# A nanobody on the strands and loops of a YegP family protein

The binder covered a patch of β-strands and neighbouring loops on a YegP family protein from Ruminococcus flavefaciens, including the start of the target chain. All structures and effects on binding described here came from prediction, and none was measured in a laboratory.

Target sequence: MPLYYFTINNTNGTFNIVLKKNNCEVIARSEDKIRGDINTVKEDINEVASSKSKERFEIYTDKSGNYRFRLKRGNGEVLLVSEPFANRGVLEEVIDEIVSTVPDVYVIRRKEDGSVFTEEYQRFFPV

Starting nanobody (VHH): EVQLVESGGGLVQAGGSLRLSCVASGITSSNGLMAWYRQPPGNERDWVATIIVEYTGYADSVKGRFTVSRDNAKNTLYLQMNSLEPEDTATYYCWDELNDIWGQGTLVTVSS

Residues are numbered sequentially along each chain, without an antibody numbering scheme, and all mutations were in the binder.

At the start, binder L33 lay against target Y5, and CDR2 residues T50, I52 and V53 covered target M1, C24, Y106 and Y121. Framework residues Y37 and W47 met the target's N22–N23 loop. In CDR3, W95 touched target C24 and E97 formed a salt bridge with target K20.

## The CDR loops around target Y5 and K20

The first candidate carried S29T, at a CDR1 serine with no steady target contact. It left the predicted hold on the target about as it was. The pose shifted and binder I52 lost target M1, while threonine found no lasting partner. The starting design was kept.

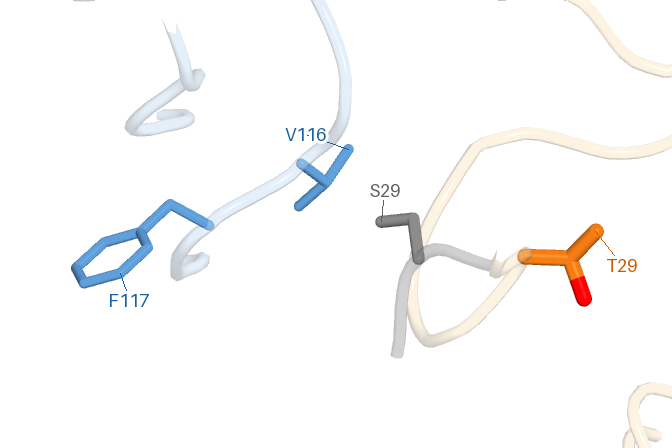
S29T near target V116 and F117, with the old side chain gray, the new one orange and target residues blue. Each close-up shows one of several predicted models, with close polar atoms joined by dashes; the description keeps to bonds found in a majority of the models.

Next came I52V and E97Q. I52 had packed against target M1 and Y106, and E97 had paired with target K20. The model indicated impaired binding and could not place the binder confidently. Valine has a shorter reach and glutamine lacks the charge for a salt bridge, so either could have contributed.

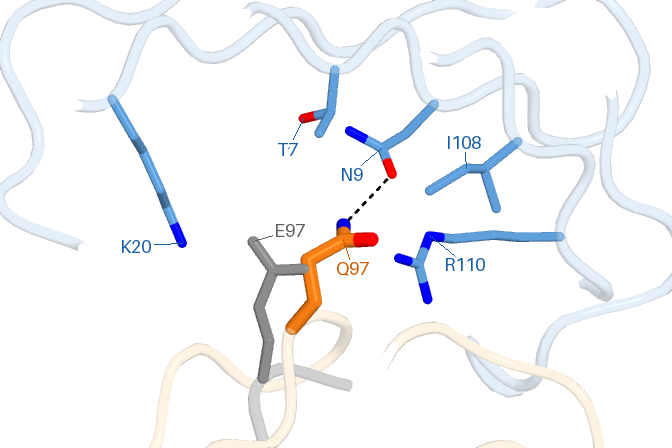
E97Q with target T7, K20, I108 and R110.

L33Y and L98I changed the leucine on target Y5 and a CDR3 leucine that grazed target R110. This variant was predicted to lose affinity, and its pose was uncertain. Tyrosine's hydroxyl or isoleucine's branch near the backbone might have fitted poorly.

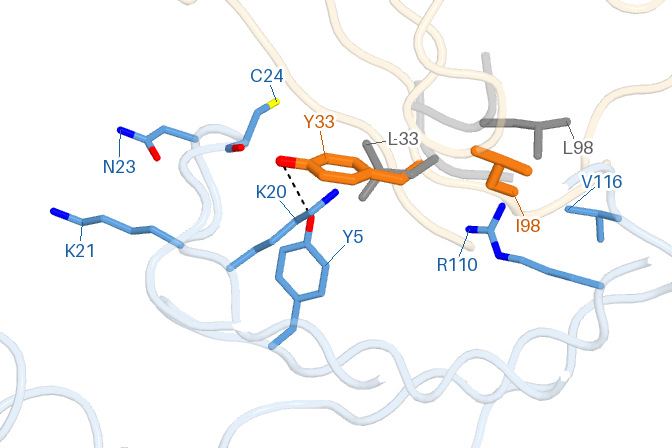
L33Y and L98I with target Y5, K20, C24, R110 and V116.

S29G and E97R replaced the unengaged serine and the partner of target K20. With them, the binder likely ranked below the best design so far. No reliable pose emerged. Arginine would put a positive charge beside the lysine, a plausible cause, though glycine could also have loosened CDR1.

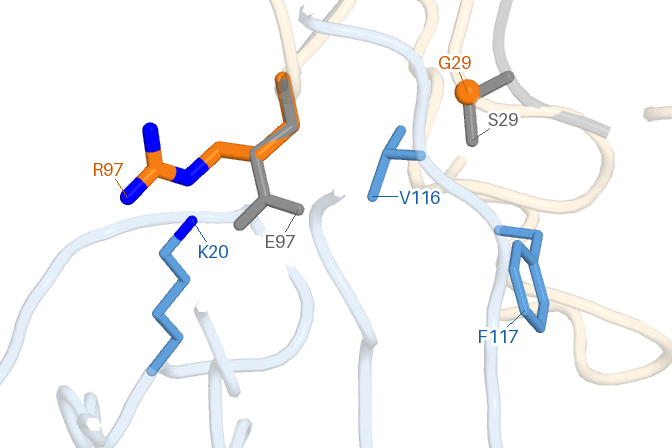
E97R and S29G laid onto the earlier design's pose, with target K20, V116 and F117.

S29K was paired with T56M, at a CDR2 threonine that only brushed target M1. Predicted binding weakened, and the model settled on no clear arrangement. Neither original residue had offered much contact, so the contacts did not explain the loss.

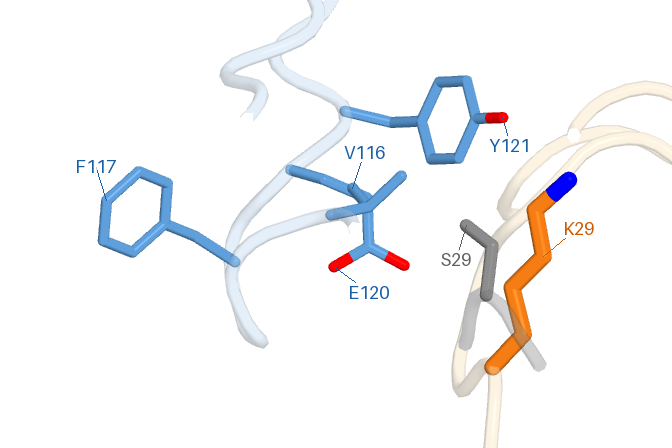
S29K near target V116, F117, E120 and Y121.

Y55F and E97K altered a CDR2 tyrosine lightly touching target Y106 and R123, along with the glutamate facing target K20. The modelled grip became looser, with no dependable pose. All three candidates that removed E97's negative charge had fared worse, suggesting that the salt bridge mattered, although each carried a second mutation. The starting design remained the best so far.

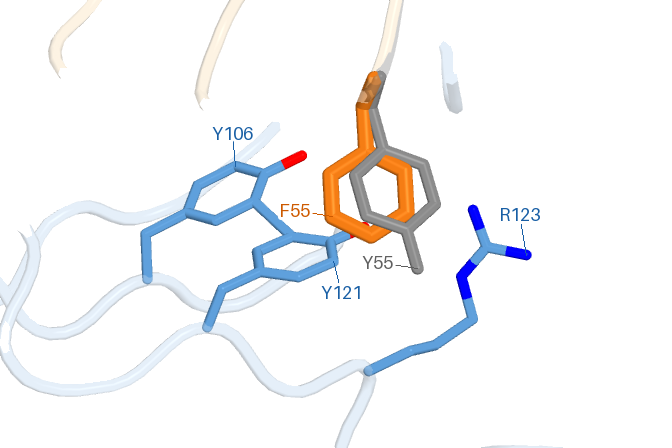
Y55F laid onto the earlier design's pose, with target Y106, Y121 and R123.

## CDR1 and CDR2 along the edges of the patch

G32L and G57H added side chains at two glycines. G32 had no steady contact, and G57 had just reached target M1. The prediction was improved binding. In a shifted pose, L32 packed against target Y121, while H57 lay against target N22 and hydrogen-bonded to it. Binder L33 gained target Y106, and I52 traded target M1 for Y5 and N22, although W47 lost N22.

The new side chains seemed to suit their neighbours, with a nonpolar leucine on an aromatic ring and a polar histidine beside an amide. Their separate contributions were unknown, and both were carried forward.

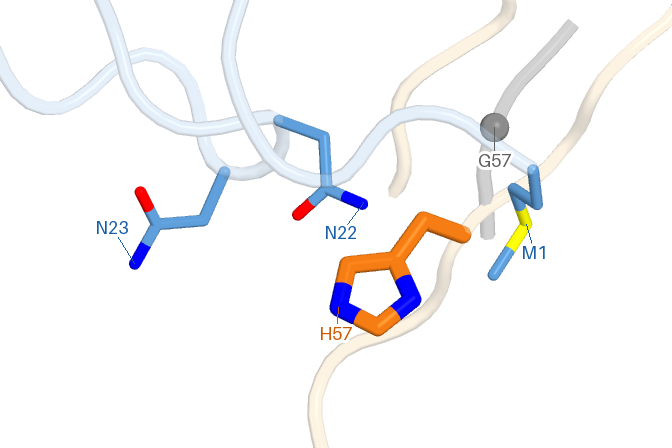
G57H with target M1, N22 and N23.

Y55S shortened the tyrosine, which now rested on target M1 and P2. The variant was expected to gain affinity. Serine made no steady contact, and binder L33 lost target Y106, so the contacts did not account for the gain. Perhaps the large ring had been awkward to accommodate beside the target's N-terminus. Y55S joined the best design so far.

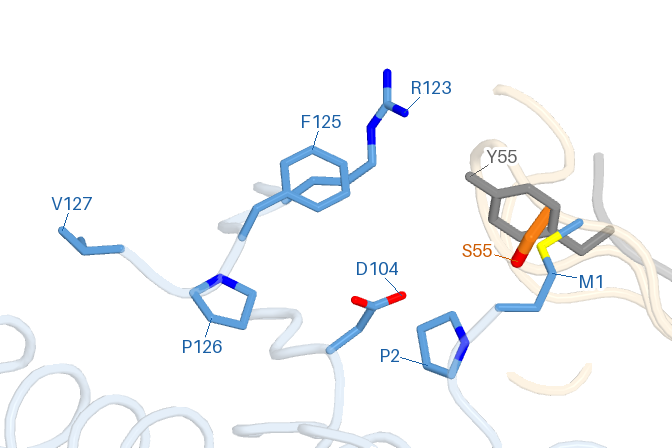
Y55S with target M1, P2, D104, R123 and F125.

I27E and E54S changed two residues without lasting target contacts. The candidate ranked alongside the best design so far in predicted binding. E27 formed a salt bridge with target K111, S54 stayed unengaged, and binder L32 gained target Y106. However, binder E97 lost the hydrogen bond and packing it had by then acquired with target Y5. Gains and losses may have cancelled, and neither mutation was kept.

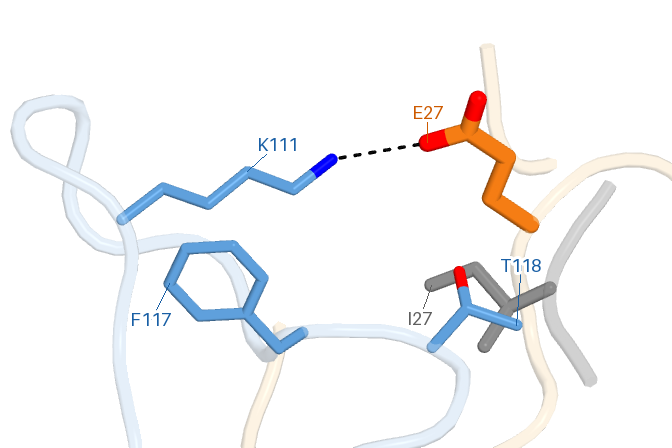
I27E with target K111, F117 and T118.

I27T came with A35S, at an alanine in slight contact with target C24. Computed binding weakened sharply, and the pose became unreliable. The sparse contacts offered little explanation. Position 35 usually sits near the nanobody core, where a hydroxyl might be unwelcome, but I27T could not be ruled out.

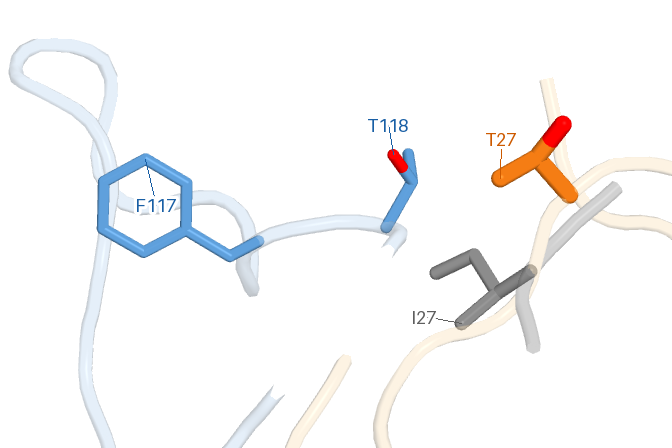
I27T laid onto the earlier design's pose, with target F117 and T118.

L32G and H57F removed the leucine on target Y121 and the histidine bonded to target N22. The predicted hold was far looser, with no confident placement. Glycine has no side chain to pack, and phenylalanine cannot make histidine's hydrogen bond. The result supported the importance of this pair without separating its members.

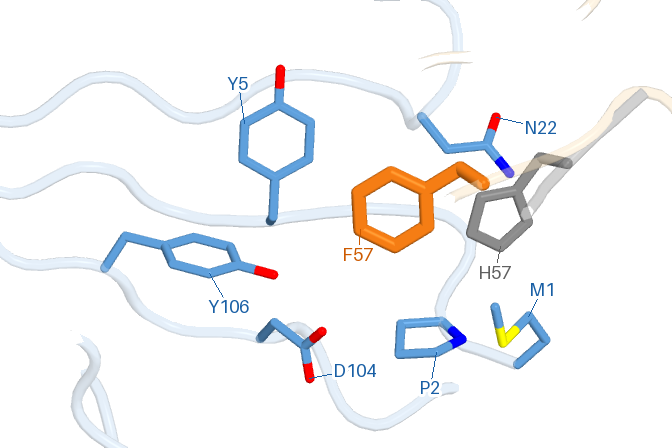
H57F with target M1, Y5, N22 and Y106.

## CDR1 and CDR3 over the strands

L33F and D100E changed a leucine that now only skimmed target T7 and a CDR3 aspartate with no steady contact. The model reported improved binding. F33 packed against both target Y5 and Y106, while E100 remained unengaged. Binder Y37 regained its hydrogen bond to the backbone of target N23, and E97 added packing on target C24.

A broad nonpolar ring spanning two tyrosines was a plausible explanation, though it was never tested without D100E. Both mutations were carried forward.

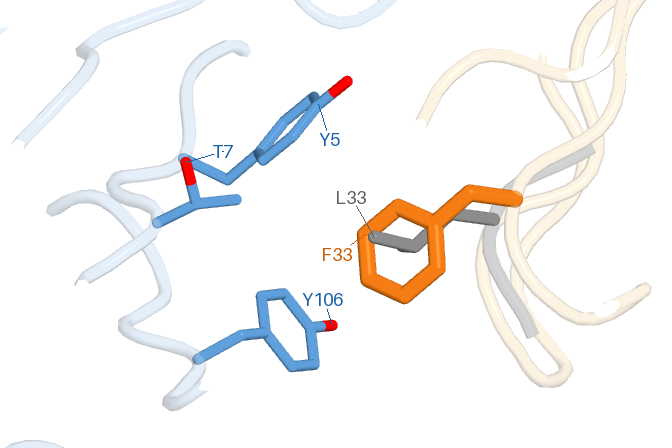
L33F with target Y5, T7 and Y106.

F33K and L98V replaced that ring and a leucine that now packed on target I108 and V116, with its backbone hydrogen-bonded to target R110. The variant was predicted to lose much affinity, and no trustworthy pose remained. Lysine would bring charge into an aromatic contact, and valine might fall short of the nonpolar surface that leucine had covered.

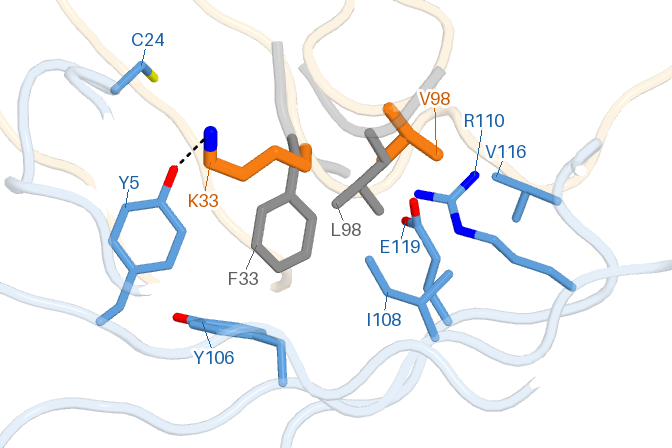
L98V and F33K with target Y5, Y106, I108, R110 and V116.

N31R lengthened a CDR1 residue that had no stable partner. The binder likely ranked level with the best design so far. Arginine only grazed target E119, apparently too loosely for the opposite charges to help, and the mutation was not retained.

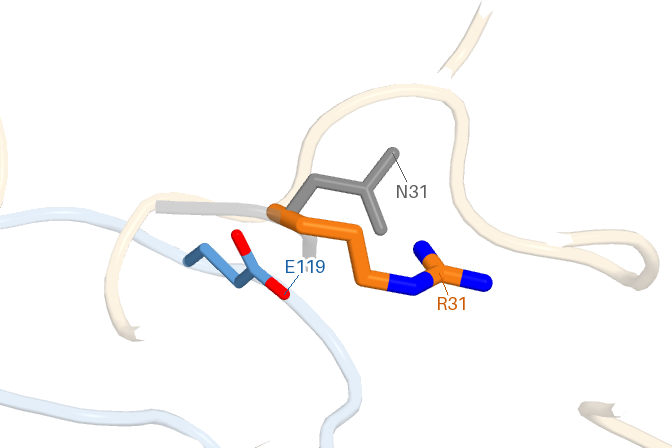
N31R with target E119.

H57F was then combined with L98F. H57 had packed on target M1 and N22 and hydrogen-bonded to N22, while L98 had covered target I108 and V116. Predicted binding weakened. F57 kept the packing but lost the hydrogen bond. F98 kept its backbone bond to target R110 and its contact with I108, but exchanged V116 for Y106. Binder F33 in turn lost target Y106 and picked up C24.

The two rings may have competed for the same tyrosine, and the missing bond at position 57 may also have cost something.

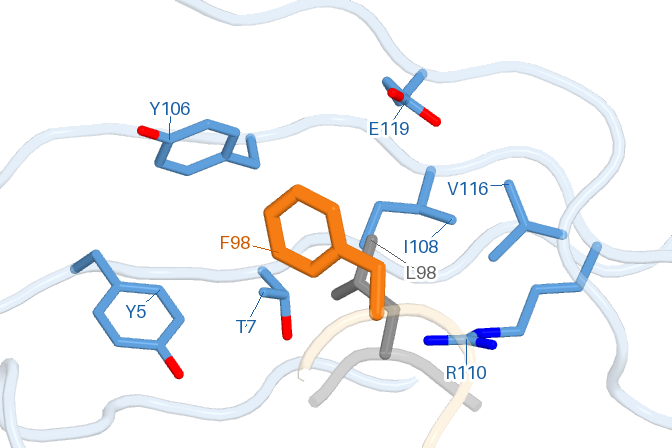
L98F with target Y5, Y106, I108, R110 and V116.

A35P and E100R changed the alanine bordering target C24 and the unengaged glutamate. The modelled hold became much looser. P35 packed on target C24, binder F33 gained target I108, and R100 found no steady partner. Meanwhile, binder E97 lost its hydrogen bond to target Y5, and N99 lost its packing on target V116. Proline may have distorted the strand, or the charge reversal may have disturbed CDR3.

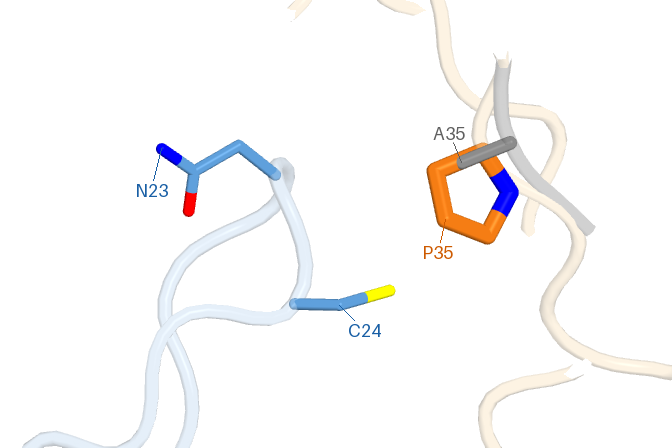
A35P with target N23 and C24.

## The whole interface

The best design overall carried G32L, L33F, Y55S, G57H and D100E. It ranked far above the start in predicted binding, although the model was only moderately confident of its interface.

Final sequence: EVQLVESGGGLVQAGGSLRLSCVASGITSSNLFMAWYRQPPGNERDWVATIIVESTHYADSVKGRFTVSRDNAKNTLYLQMNSLEPEDTATYYCWDELNEIWGQGTLVTVSS

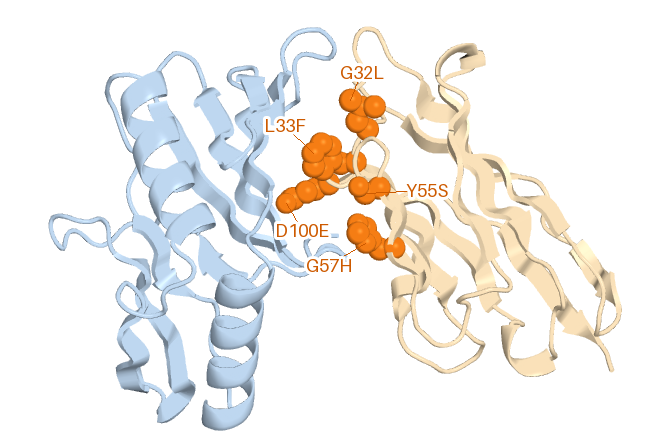
The final complex, with the target pale blue, the binder pale orange and the side chains that differ from the start as orange spheres.

The predictions favored nonpolar cover for the target's tyrosines: binder F33 and I52 on Y5 and Y106, V53 on Y106, and L32 on Y121. Leucine at binder position 98 suited target I108 and V116, with neighbouring N99 also holding V116. The favored polar contacts were binder E97 with target K20 and Y5, and binder H57 with target N22, supported by bonds from binder Y37 and T50 to the backbone of that loop. At position 55, a small serine was preferred to tyrosine.

The predictions argued against removing the negative charge at 97, putting a charge at 33, losing the hydrogen bond at 57, or replacing L98 or A35, though all these warnings rested on paired mutations. New charges at peripheral positions 27 and 31 brought no predicted advantage.